Designing an antibody Fv against a ThiS family protein

The starting design is an antibody Fv whose heavy and light chain loops sit on a largely loop-lined face of a ThiS family protein from an unclassified Chloroflexota bacterium. All structures and effects here are computed rather than measured, with each outcome resting on how a structure prediction model scores the interface.

Target sequence: MNVLVEFAGISRVLTGVRDLPFSLEPGTSYRDLIRQLGTRFPALVGQVITPDGDALIPENKIALNGRRMIQESEMDTFPCEGDRLVLMSILAGG

Starting design: VH: QVQLVESGGGVVQPGGSLRLSCAASGFTFSKATMHWVRQVPGKGLEWVAIIFDIGSLPYYADSVQGRFTISRDNSKKTLFLRMNSLRAEDTAVYYCAKDDEDTGTIAYWGQGTLVTVSS VL: DIQMTQSPSTLSASVGDRVTITCRASQGVRNELAWYQQKPGKAPKLLIYKASSLQSGVPSRFSGSGSGTEFTLTITSLQPEDFATYYCQQDYTYTTFGQGTKVEIK

Computed backbone of the complex, before any changes:
Amino acid sequence: MNVLVEFAGISRVLTGVRDLPFSLEPGTSYRDLIRQLGTRFPALVGQVITPDGDALIPENKIALNGRRMIQESEMDTFPCEGDRLVLMSILAGG
Amino acid sequence: QVQLVESGGGVVQPGGSLRLSCAASGFTFSKATMHWVRQVPGKGLEWVAIIFDIGSLPYYADSVQGRFTISRDNSKKTLFLRMNSLRAEDTAVYYCAKDDEDTGTIAYWGQGTLVTVSS
Amino acid sequence: DIQMTQSPSTLSASVGDRVTITCRASQGVRNELAWYQQKPGKAPKLLIYKASSLQSGVPSRFSGSGSGTEFTLTITSLQPEDFATYYCQQDYTYTTFGQGTKVEIK
Repeated sequence: MNVLVEFAGISRVLTGVRDLPFSLEPGTSYRDLIRQLGTRFPALVGQVITPDGDALIPENKIALNGRRMIQESEMDTFPCEGDRLVLMSILAGG
Repeated sequence: QVQLVESGGGVVQPGGSLRLSCAASGFTFSKATMHWVRQVPGKGLEWVAIIFDIGSLPYYADSVQGRFTISRDNSKKTLFLRMNSLRAEDTAVYYCAKDDEDTGTIAYWGQGTLVTVSS
Repeated sequence: DIQMTQSPSTLSASVGDRVTITCRASQGVRNELAWYQQKPGKAPKLLIYKASSLQSGVPSRFSGSGSGTEFTLTITSLQPEDFATYYCQQDYTYTTFGQGTKVEIK
């Protein structure tokens, strides 16, 4: 399953990239994706991703397809083929 | 009771600029996803822009990308649309709109403000 | 960008008629499809969300169906207040409206 992960705000600074394609195993949840992002980009951990690596720090969100935010209650649900996911974080300095 | 009241419309020359405002009440503004949607008089609806509760990456329709800026001031419960390099085809009624948080669908609309771009 | 095409563009009908409006998406939008009613001089009003869910306060004569790329709005017994323009709208990827269908008195 292929998704595109985009980085906004401080996430873009911390990762150094605008976006990155991910090939995910079927049944990969948003929580599993957060773990993979923290592994791939350790600079996100403690800044955007919690120190445990399995959640977002409360002000940060995943936006789906430029349309809606993934709620905390949805983190154990799954993205779909072709989804565009944006790791939105607070923009430092505005 | 959700209320959205647009203001700032008017007549402007091509190439000019205008800032629209939308005063919001009856909901927690800081948590809302907000939109601008426009309609040329007698024509269909065109989505213009979205801003999330986190305003770090708003999105725009291709027709306005690079010319319009959506922004919000949560302390004043106000949504803005700054329109630069205005063109005749930007003439429309501009609606402020709000998602229903439960359904994720645009459910609440203001009454609109008219922007006329003409010499 | 996902384009939405409505059929017909204009429809003439009488009170009591069954009216059907279709909406086609240029690519799959799952059930992320809404229907709006708009009367002259007024803002749009949400009727149907998630393809088939009736918005609170909307009469049960309105119904929606479809998924993926093809969707239908049905009014089972047209009333005088139903003469209006109807728009479909996808919000799977960004937001795109159909061009509208005007329902007029025959």

Numbering is sequential along each chain. Antibody residues are marked heavy or light, and all others belong to the target.

Target Arg67 forms salt bridges with heavy Asp99 and light Asp91, rests against heavy Ile50, and hydrogen bonds to light Thr95 and the backbone of heavy Gly104. On one side, heavy Phe52 lies across Gly66 to Met69 and reaches Met88. On the other, light Tyr92 hydrogen bonds to Asp83, and light Tyr94 pairs backbone to backbone with Asn65.

Round 1 makes heavy Ser56Gly + light Asp91Glu, and the design ranks better, becoming the current lead. In CDR-H2, glycine gives up the serine's hydrogen bond to the backbone of target Ser89 and only grazes Ala8 and Met88. In CDR-L3, the longer glutamate keeps the salt bridge and packing with Arg67, while light Thr93 comes against Asn65. Either backbone freedom or the acid's extra reach could be helping.

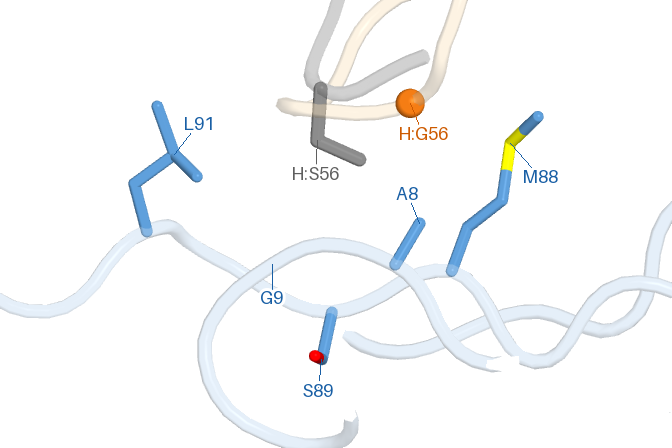
Heavy Ser56Gly, with the old side chain in gray, the new residue in orange, and target Ala8, Met88 and Ser89 in blue. Each close-up shows one of several predicted models, with close polar atoms joined by dashes; only those that persist from model to model count as bonds in the text.

Round 2 makes light Thr93Lys, and the modelled interface improves. Both residues lie against target Asn65, so the contacts offer no clear explanation, although lysine's long aliphatic stem may fit there more comfortably. The mutation joins the current lead.

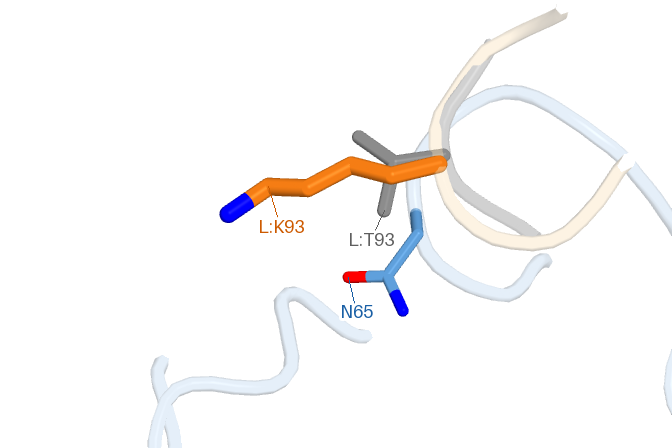
Light Thr93Lys beside target Asn65.

In round 3, heavy Ile54Tyr + light Tyr94His ranks worse, and neither is kept. The isoleucine touches target Asn60, Lys61, Met88 and Ser89; tyrosine spreads to Met69 and Ile90 and hydrogen bonds to the backbones of Glu59 and Lys61. The histidine preserves the backbone bond to Asn65 and the contact with Gly66. Added contacts evidently do not guarantee a gain, and either mutation could be responsible.

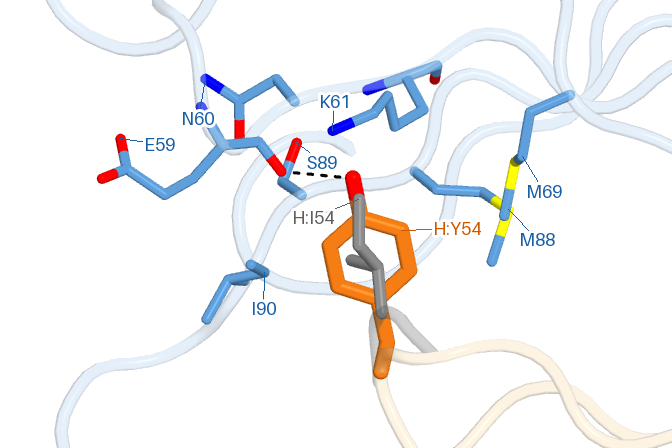
Heavy Ile54Tyr among target Glu59, Lys61, Met69 and Met88.

Round 4, heavy Leu57Trp + light Arg30Ile, leaves the ranking about level. Tryptophan covers target Ala8 and Met88 where leucine covered Val86 and Met88, and isoleucine takes over the arginine's contact with Cys80. Elsewhere, light Lys93 gains a hydrogen bond to the Gly82 backbone, while light Glu32 loses a salt bridge to Arg68. These exchanges may cancel, and the current lead stands.

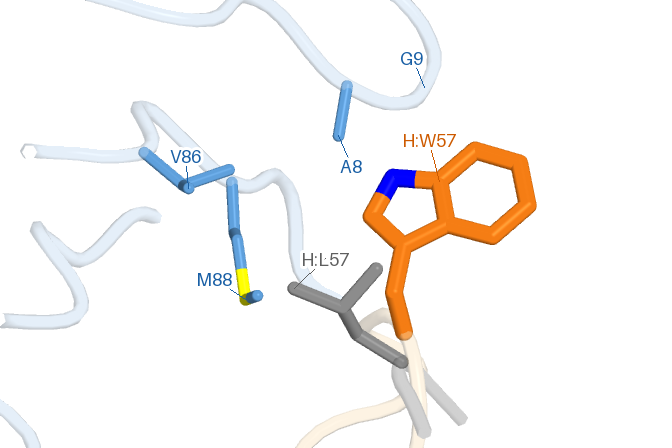
Heavy Leu57Trp near target Ala8, Val86 and Met88.

With heavy Tyr59Glu + heavy Thr105Ala, round 5 comes out ahead in the prediction, and both mutations are carried forward. The tyrosine leaned on target Arg84 and hydrogen bonded to it; glutamate makes a salt bridge instead and still touches Gly66. Heavy position 105 only brushes Arg67 with either residue. Around them, heavy His35 meets Arg67, light Glu32 settles against Arg68, and light Arg30 bonds to the Phe78 backbone, while heavy Leu57 leaves Met88. Charge pairing is a plausible reason for the gain, but the smaller alanine may share the credit.

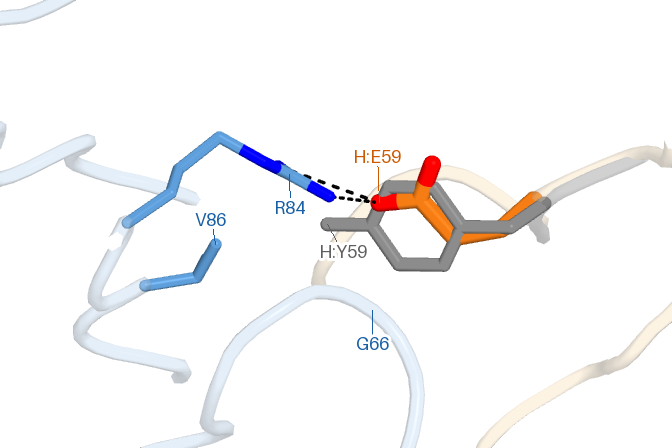
Heavy Tyr59Glu with target Gly66, Arg84 and Val86.

Round 6 introduces heavy Leu57Tyr + light Tyr94Lys and is inferior by the score. The leucine had no consistent partner, whereas the new tyrosine hydrogen bonds to target Glu6 and covers Ala8, Val86 and Met88. The lysine, however, loses light Tyr94's backbone bond to Asn65, its packing against Gly66 and its hydrogen bond to Arg84. Those losses may outweigh the additions, and the pair is dropped.

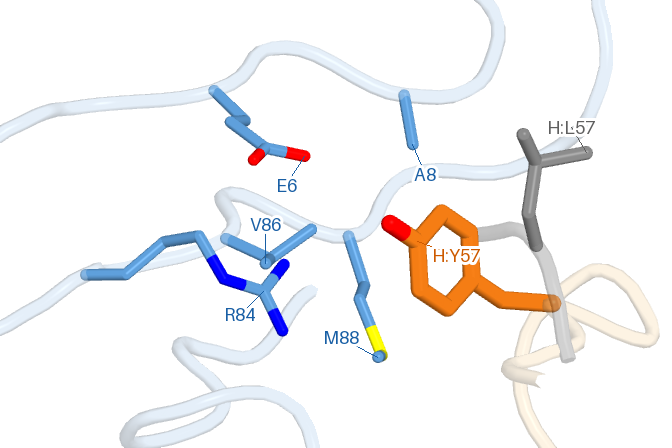
Heavy Leu57Tyr near target Glu6, Ala8, Val86 and Met88.

Round 7 takes light Tyr94Lys alone, which is expected to reduce affinity and is not kept. Lysine makes no lasting contact where tyrosine engaged target Asn65, Gly66 and Arg84. Even the backbone bond goes, although lysine has the same backbone atoms. This suggests that the ring helps hold the loop in place, and a positive charge may also be unwelcome near Arg84.

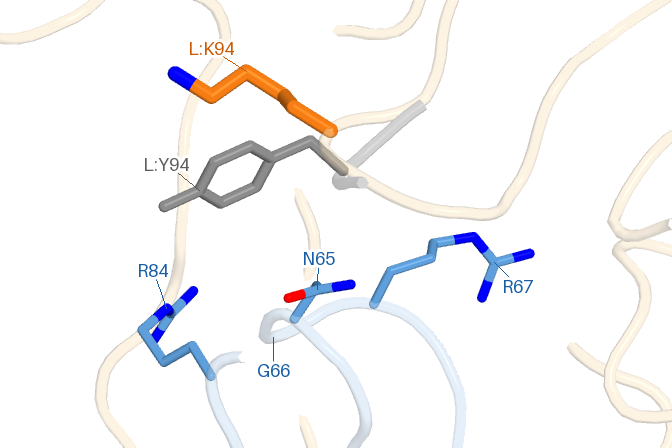
Light Tyr94Lys with target Asn65, Gly66 and Arg84.

In round 8, with light Tyr92Arg + light Tyr94Lys, the modelled interface deteriorates. The arginine keeps a backbone hydrogen bond to target Asn65, turns the hydrogen bond with Asp83 into a salt bridge, and rests on Cys80 instead of Leu64. It also brings positive charge close to Arg68. The lysine only skims Asn65. The new salt bridge does not rescue the pair, which is set aside.

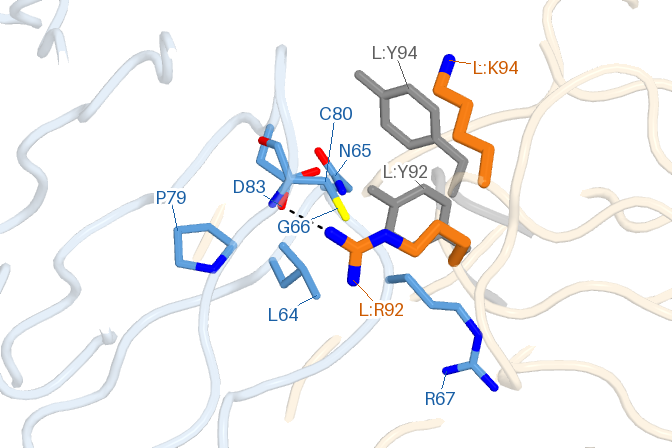
Light Tyr92Arg + light Tyr94Lys around target Leu64, Asn65, Cys80 and Asp83.

Round 9 makes light Tyr94Arg and ranks worse, so the tyrosine stays. Like lysine, arginine fails to maintain the contacts with target Asn65, Gly66 and Arg84. Two flexible, positive side chains now give the same result, strengthening the inference that this site prefers an uncharged ring.

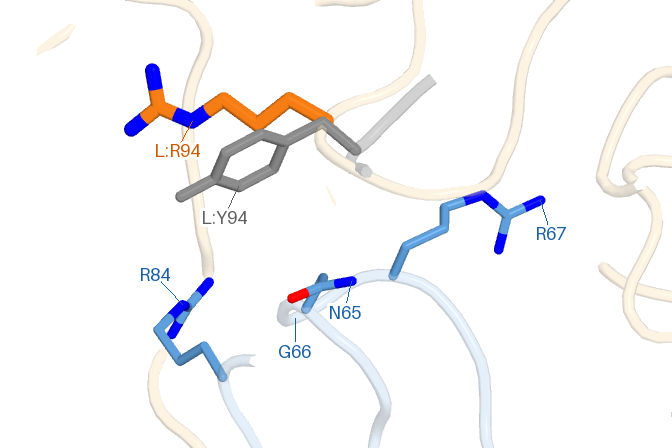
Light Tyr94Arg near target Asn65, Gly66 and Arg84.

Heavy His35Tyr, in round 10, comes out far behind in the prediction and is discarded. This CDR-H1 histidine lies against target Arg67. Tyrosine does too, and adds a hydrogen bond, but light Thr95 loses its packing with the same arginine. The larger ring probably crowds a pocket that is already closely fitted.

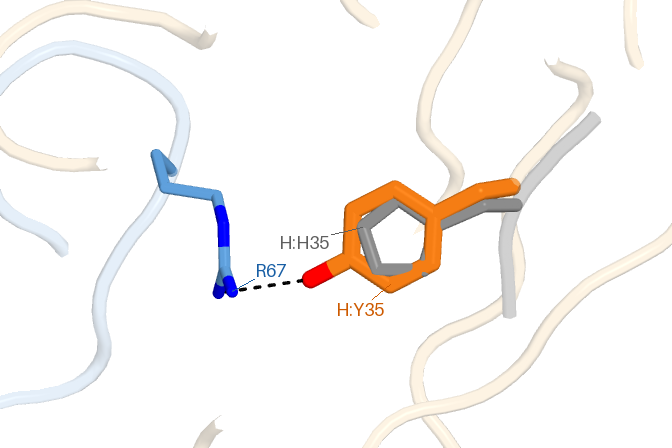
Heavy His35Tyr beside target Arg67.

Round 11 combines heavy Glu59Tyr + light Tyr94Lys and ranks far worse; neither is retained. The salt bridge to target Arg84 reverts to packing and a hydrogen bond, the lysine again finds no stable partner, and heavy His35 and light Thr95 lose their packing with Arg67. Since the drop exceeds that of the lysine alone, glutamate appears preferable at heavy position 59, at least in this background.

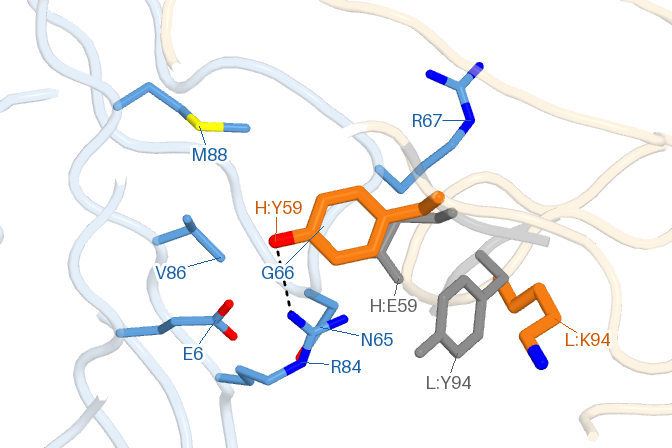
Heavy Glu59Tyr + light Tyr94Lys with target Asn65, Gly66 and Arg84.

Round 12 brings heavy Ile54Asp + light Tyr94Phe, and the modelled interface deteriorates sharply. Aspartate leaves target Met88 and Ser89 for Ile90, putting a charge beside largely nonpolar side chains. Phenylalanine holds on to Asn65 and Gly66 but lacks the hydroxyl group, and the hydrogen bond to Arg84 disappears. Either change could be costly, and both are left behind.

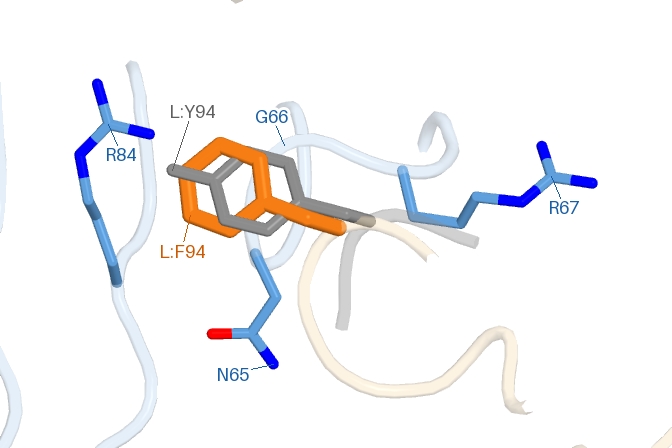
Light Tyr94Phe beside target Asn65, Gly66 and Arg84.

In round 13, heavy Asp53Trp makes no appreciable difference to the score. A salt bridge with target Lys61 gives way to ring packing against Lys61 and Met69, and heavy Phe52 picks up Gly66 and Arg67. Nonpolar contact seems able to compensate for the lost charge pair here. The current lead keeps its aspartate.

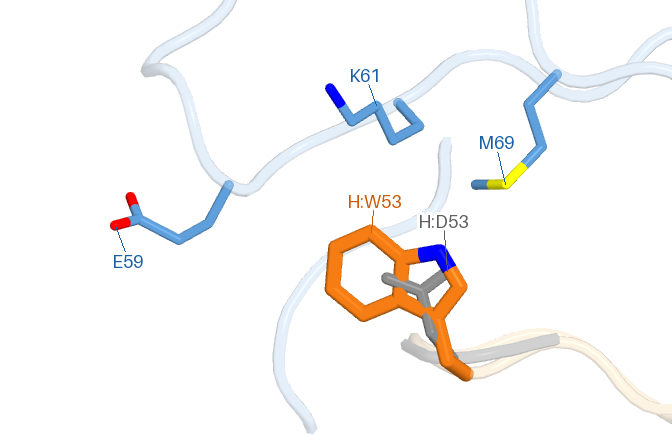
Heavy Asp53Trp with target Glu59, Lys61 and Met69.

Round 14, heavy Ile54Trp + heavy Glu59Asn, is inferior by the score and is not adopted. Tryptophan stays on target Met88 and trades Ser89 for Ile90. The shorter, neutral asparagine scarcely reaches Gly66 or Arg84 and cannot form the salt bridge. That loss fits a preference for an acid opposite Arg84, though the tryptophan's bulk may also contribute.

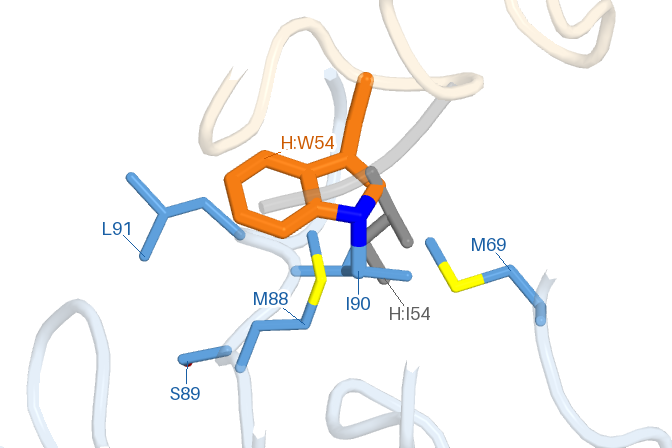
Heavy Ile54Trp near target Met88, Ser89 and Ile90, with the old binder laid onto the new pose.

Round 15 makes heavy Gly56Tyr + light Arg30Gly, which comes out behind in the prediction. Tyrosine covers target Ala8, Gly9 and Ser89 and bonds to the Ser89 backbone, but heavy Ile54 loses Met88 and Ser89, as though displaced. Glycine in the light chain gives up both the Phe78 backbone bond and the Cys80 contact. The cost could arise on either flank, and the current lead is unchanged.

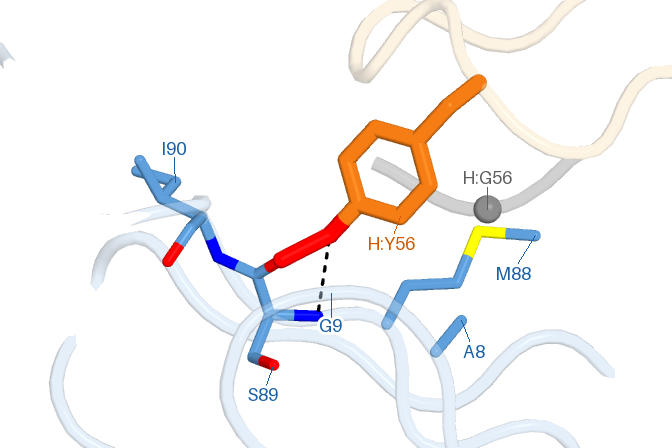
Heavy Gly56Tyr near target Ala8, Gly9 and Ser89, with the old binder superposed on the new pose.

In round 16, heavy Ala105Leu is expected to reduce affinity greatly, so alanine remains. Both side chains make only glancing contact with target Arg67, and direct contacts do not explain so large an effect. Light Thr95 switches from packing to hydrogen bonding with Arg67, which hints that extra bulk in CDR-H3 rearranges the pocket.

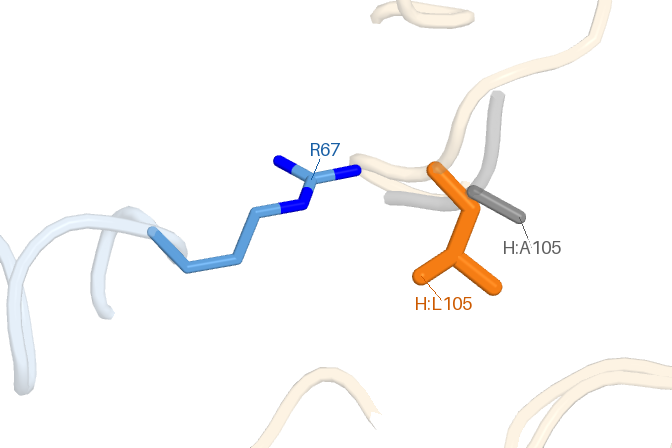
Heavy Ala105Leu beside target Arg67.

Round 17 introduces light Glu32Asp + light Glu91Asp and ranks worse. The shorter acids keep their salt bridges, to target Arg68 and Arg67 respectively, but light position 32 no longer lies against Arg68. Light Arg30 leaves Phe78 and Cys80 and ends up near the like charge of Arg68, and light Lys50 loses its salt bridge to Glu74. Length appears to matter as well as charge at one or both sites, and the glutamates stay.

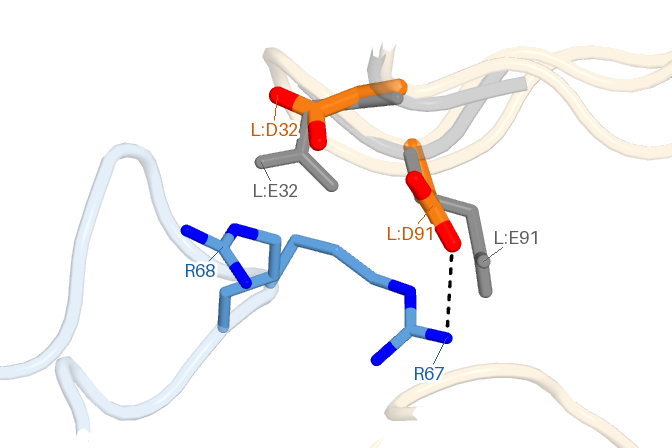
Light Glu32Asp + light Glu91Asp with target Arg67 and Arg68.

Round 18, heavy Gly56Asp + heavy Glu59Trp, is markedly inferior by the score and is rejected. Aspartate merely grazes target Leu91 and finds no charged partner. Tryptophan lies on Ala63, Gly66 and Val86 but forfeits the Arg84 salt bridge, and the contacts that heavy His35, light Arg30 and light Glu32 gained in round 5 disappear. The unpaired acid and the bulky ring may both play a part.

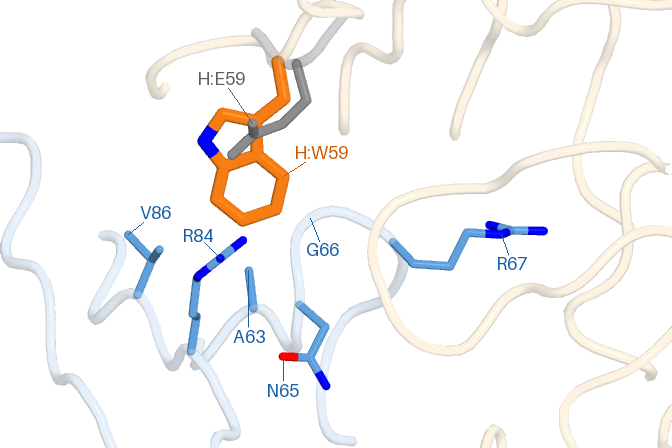
Heavy Glu59Trp among target Ala63, Gly66, Arg84 and Val86.

The best design overall is the one reached in round 5, carrying heavy Ser56Gly + heavy Tyr59Glu + heavy Thr105Ala + light Asp91Glu + light Thr93Lys. It ranks far better than the start, and its interface is predicted with moderate confidence.

Final design: VH: QVQLVESGGGVVQPGGSLRLSCAASGFTFSKATMHWVRQVPGKGLEWVAIIFDIGGLPEYADSVQGRFTISRDNSKKTLFLRMNSLRAEDTAVYYCAKDDEDTGAIAYWGQGTLVTVSS VL: DIQMTQSPSTLSASVGDRVTITCRASQGVRNELAWYQQKPGKAPKLLIYKASSLQSGVPSRFSGSGSGTEFTLTITSLQPEDFATYYCQQEYKYTTFGQGTKVEIK

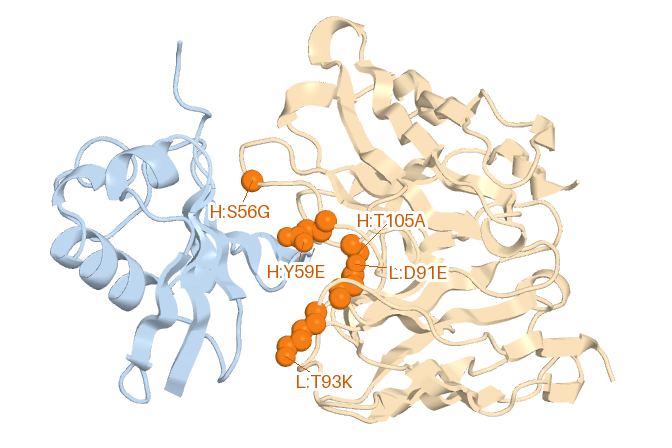
The whole final complex, with the target in pale blue, the binder in pale orange and the side chains that differ from the start as orange spheres.

The predictions favor a binder built around a close-fitting, acidic pocket for target Arg67. Heavy Asp99 and light Glu91 supply the charge, heavy Gly104 adds a backbone bond, and heavy His35, heavy Ile50 and light Thr95 form the walls. Enlarging heavy His35 to tyrosine or heavy Ala105 to leucine is strongly disfavored. Beyond the pocket, the favored design matches charges, with heavy Glu59 opposite Arg84, light Glu32 opposite Arg68 and light Lys50 opposite Glu74.

Along target Asn65 and Gly66, the predictions favor light Tyr92, light Lys93 and light Tyr94, with lysine and arginine to be avoided at light position 94. Near Met69 and Met88, they favor nonpolar heavy Phe52 and heavy Ile54 beside a small heavy Gly56, although the evidence for the latter two comes only from paired mutations. Heavy position 53 accepts either an acid or a large ring. Throughout, the modelled interface responds better to matched charge and a snug fit than to larger aromatic side chains that simply touch more of the target.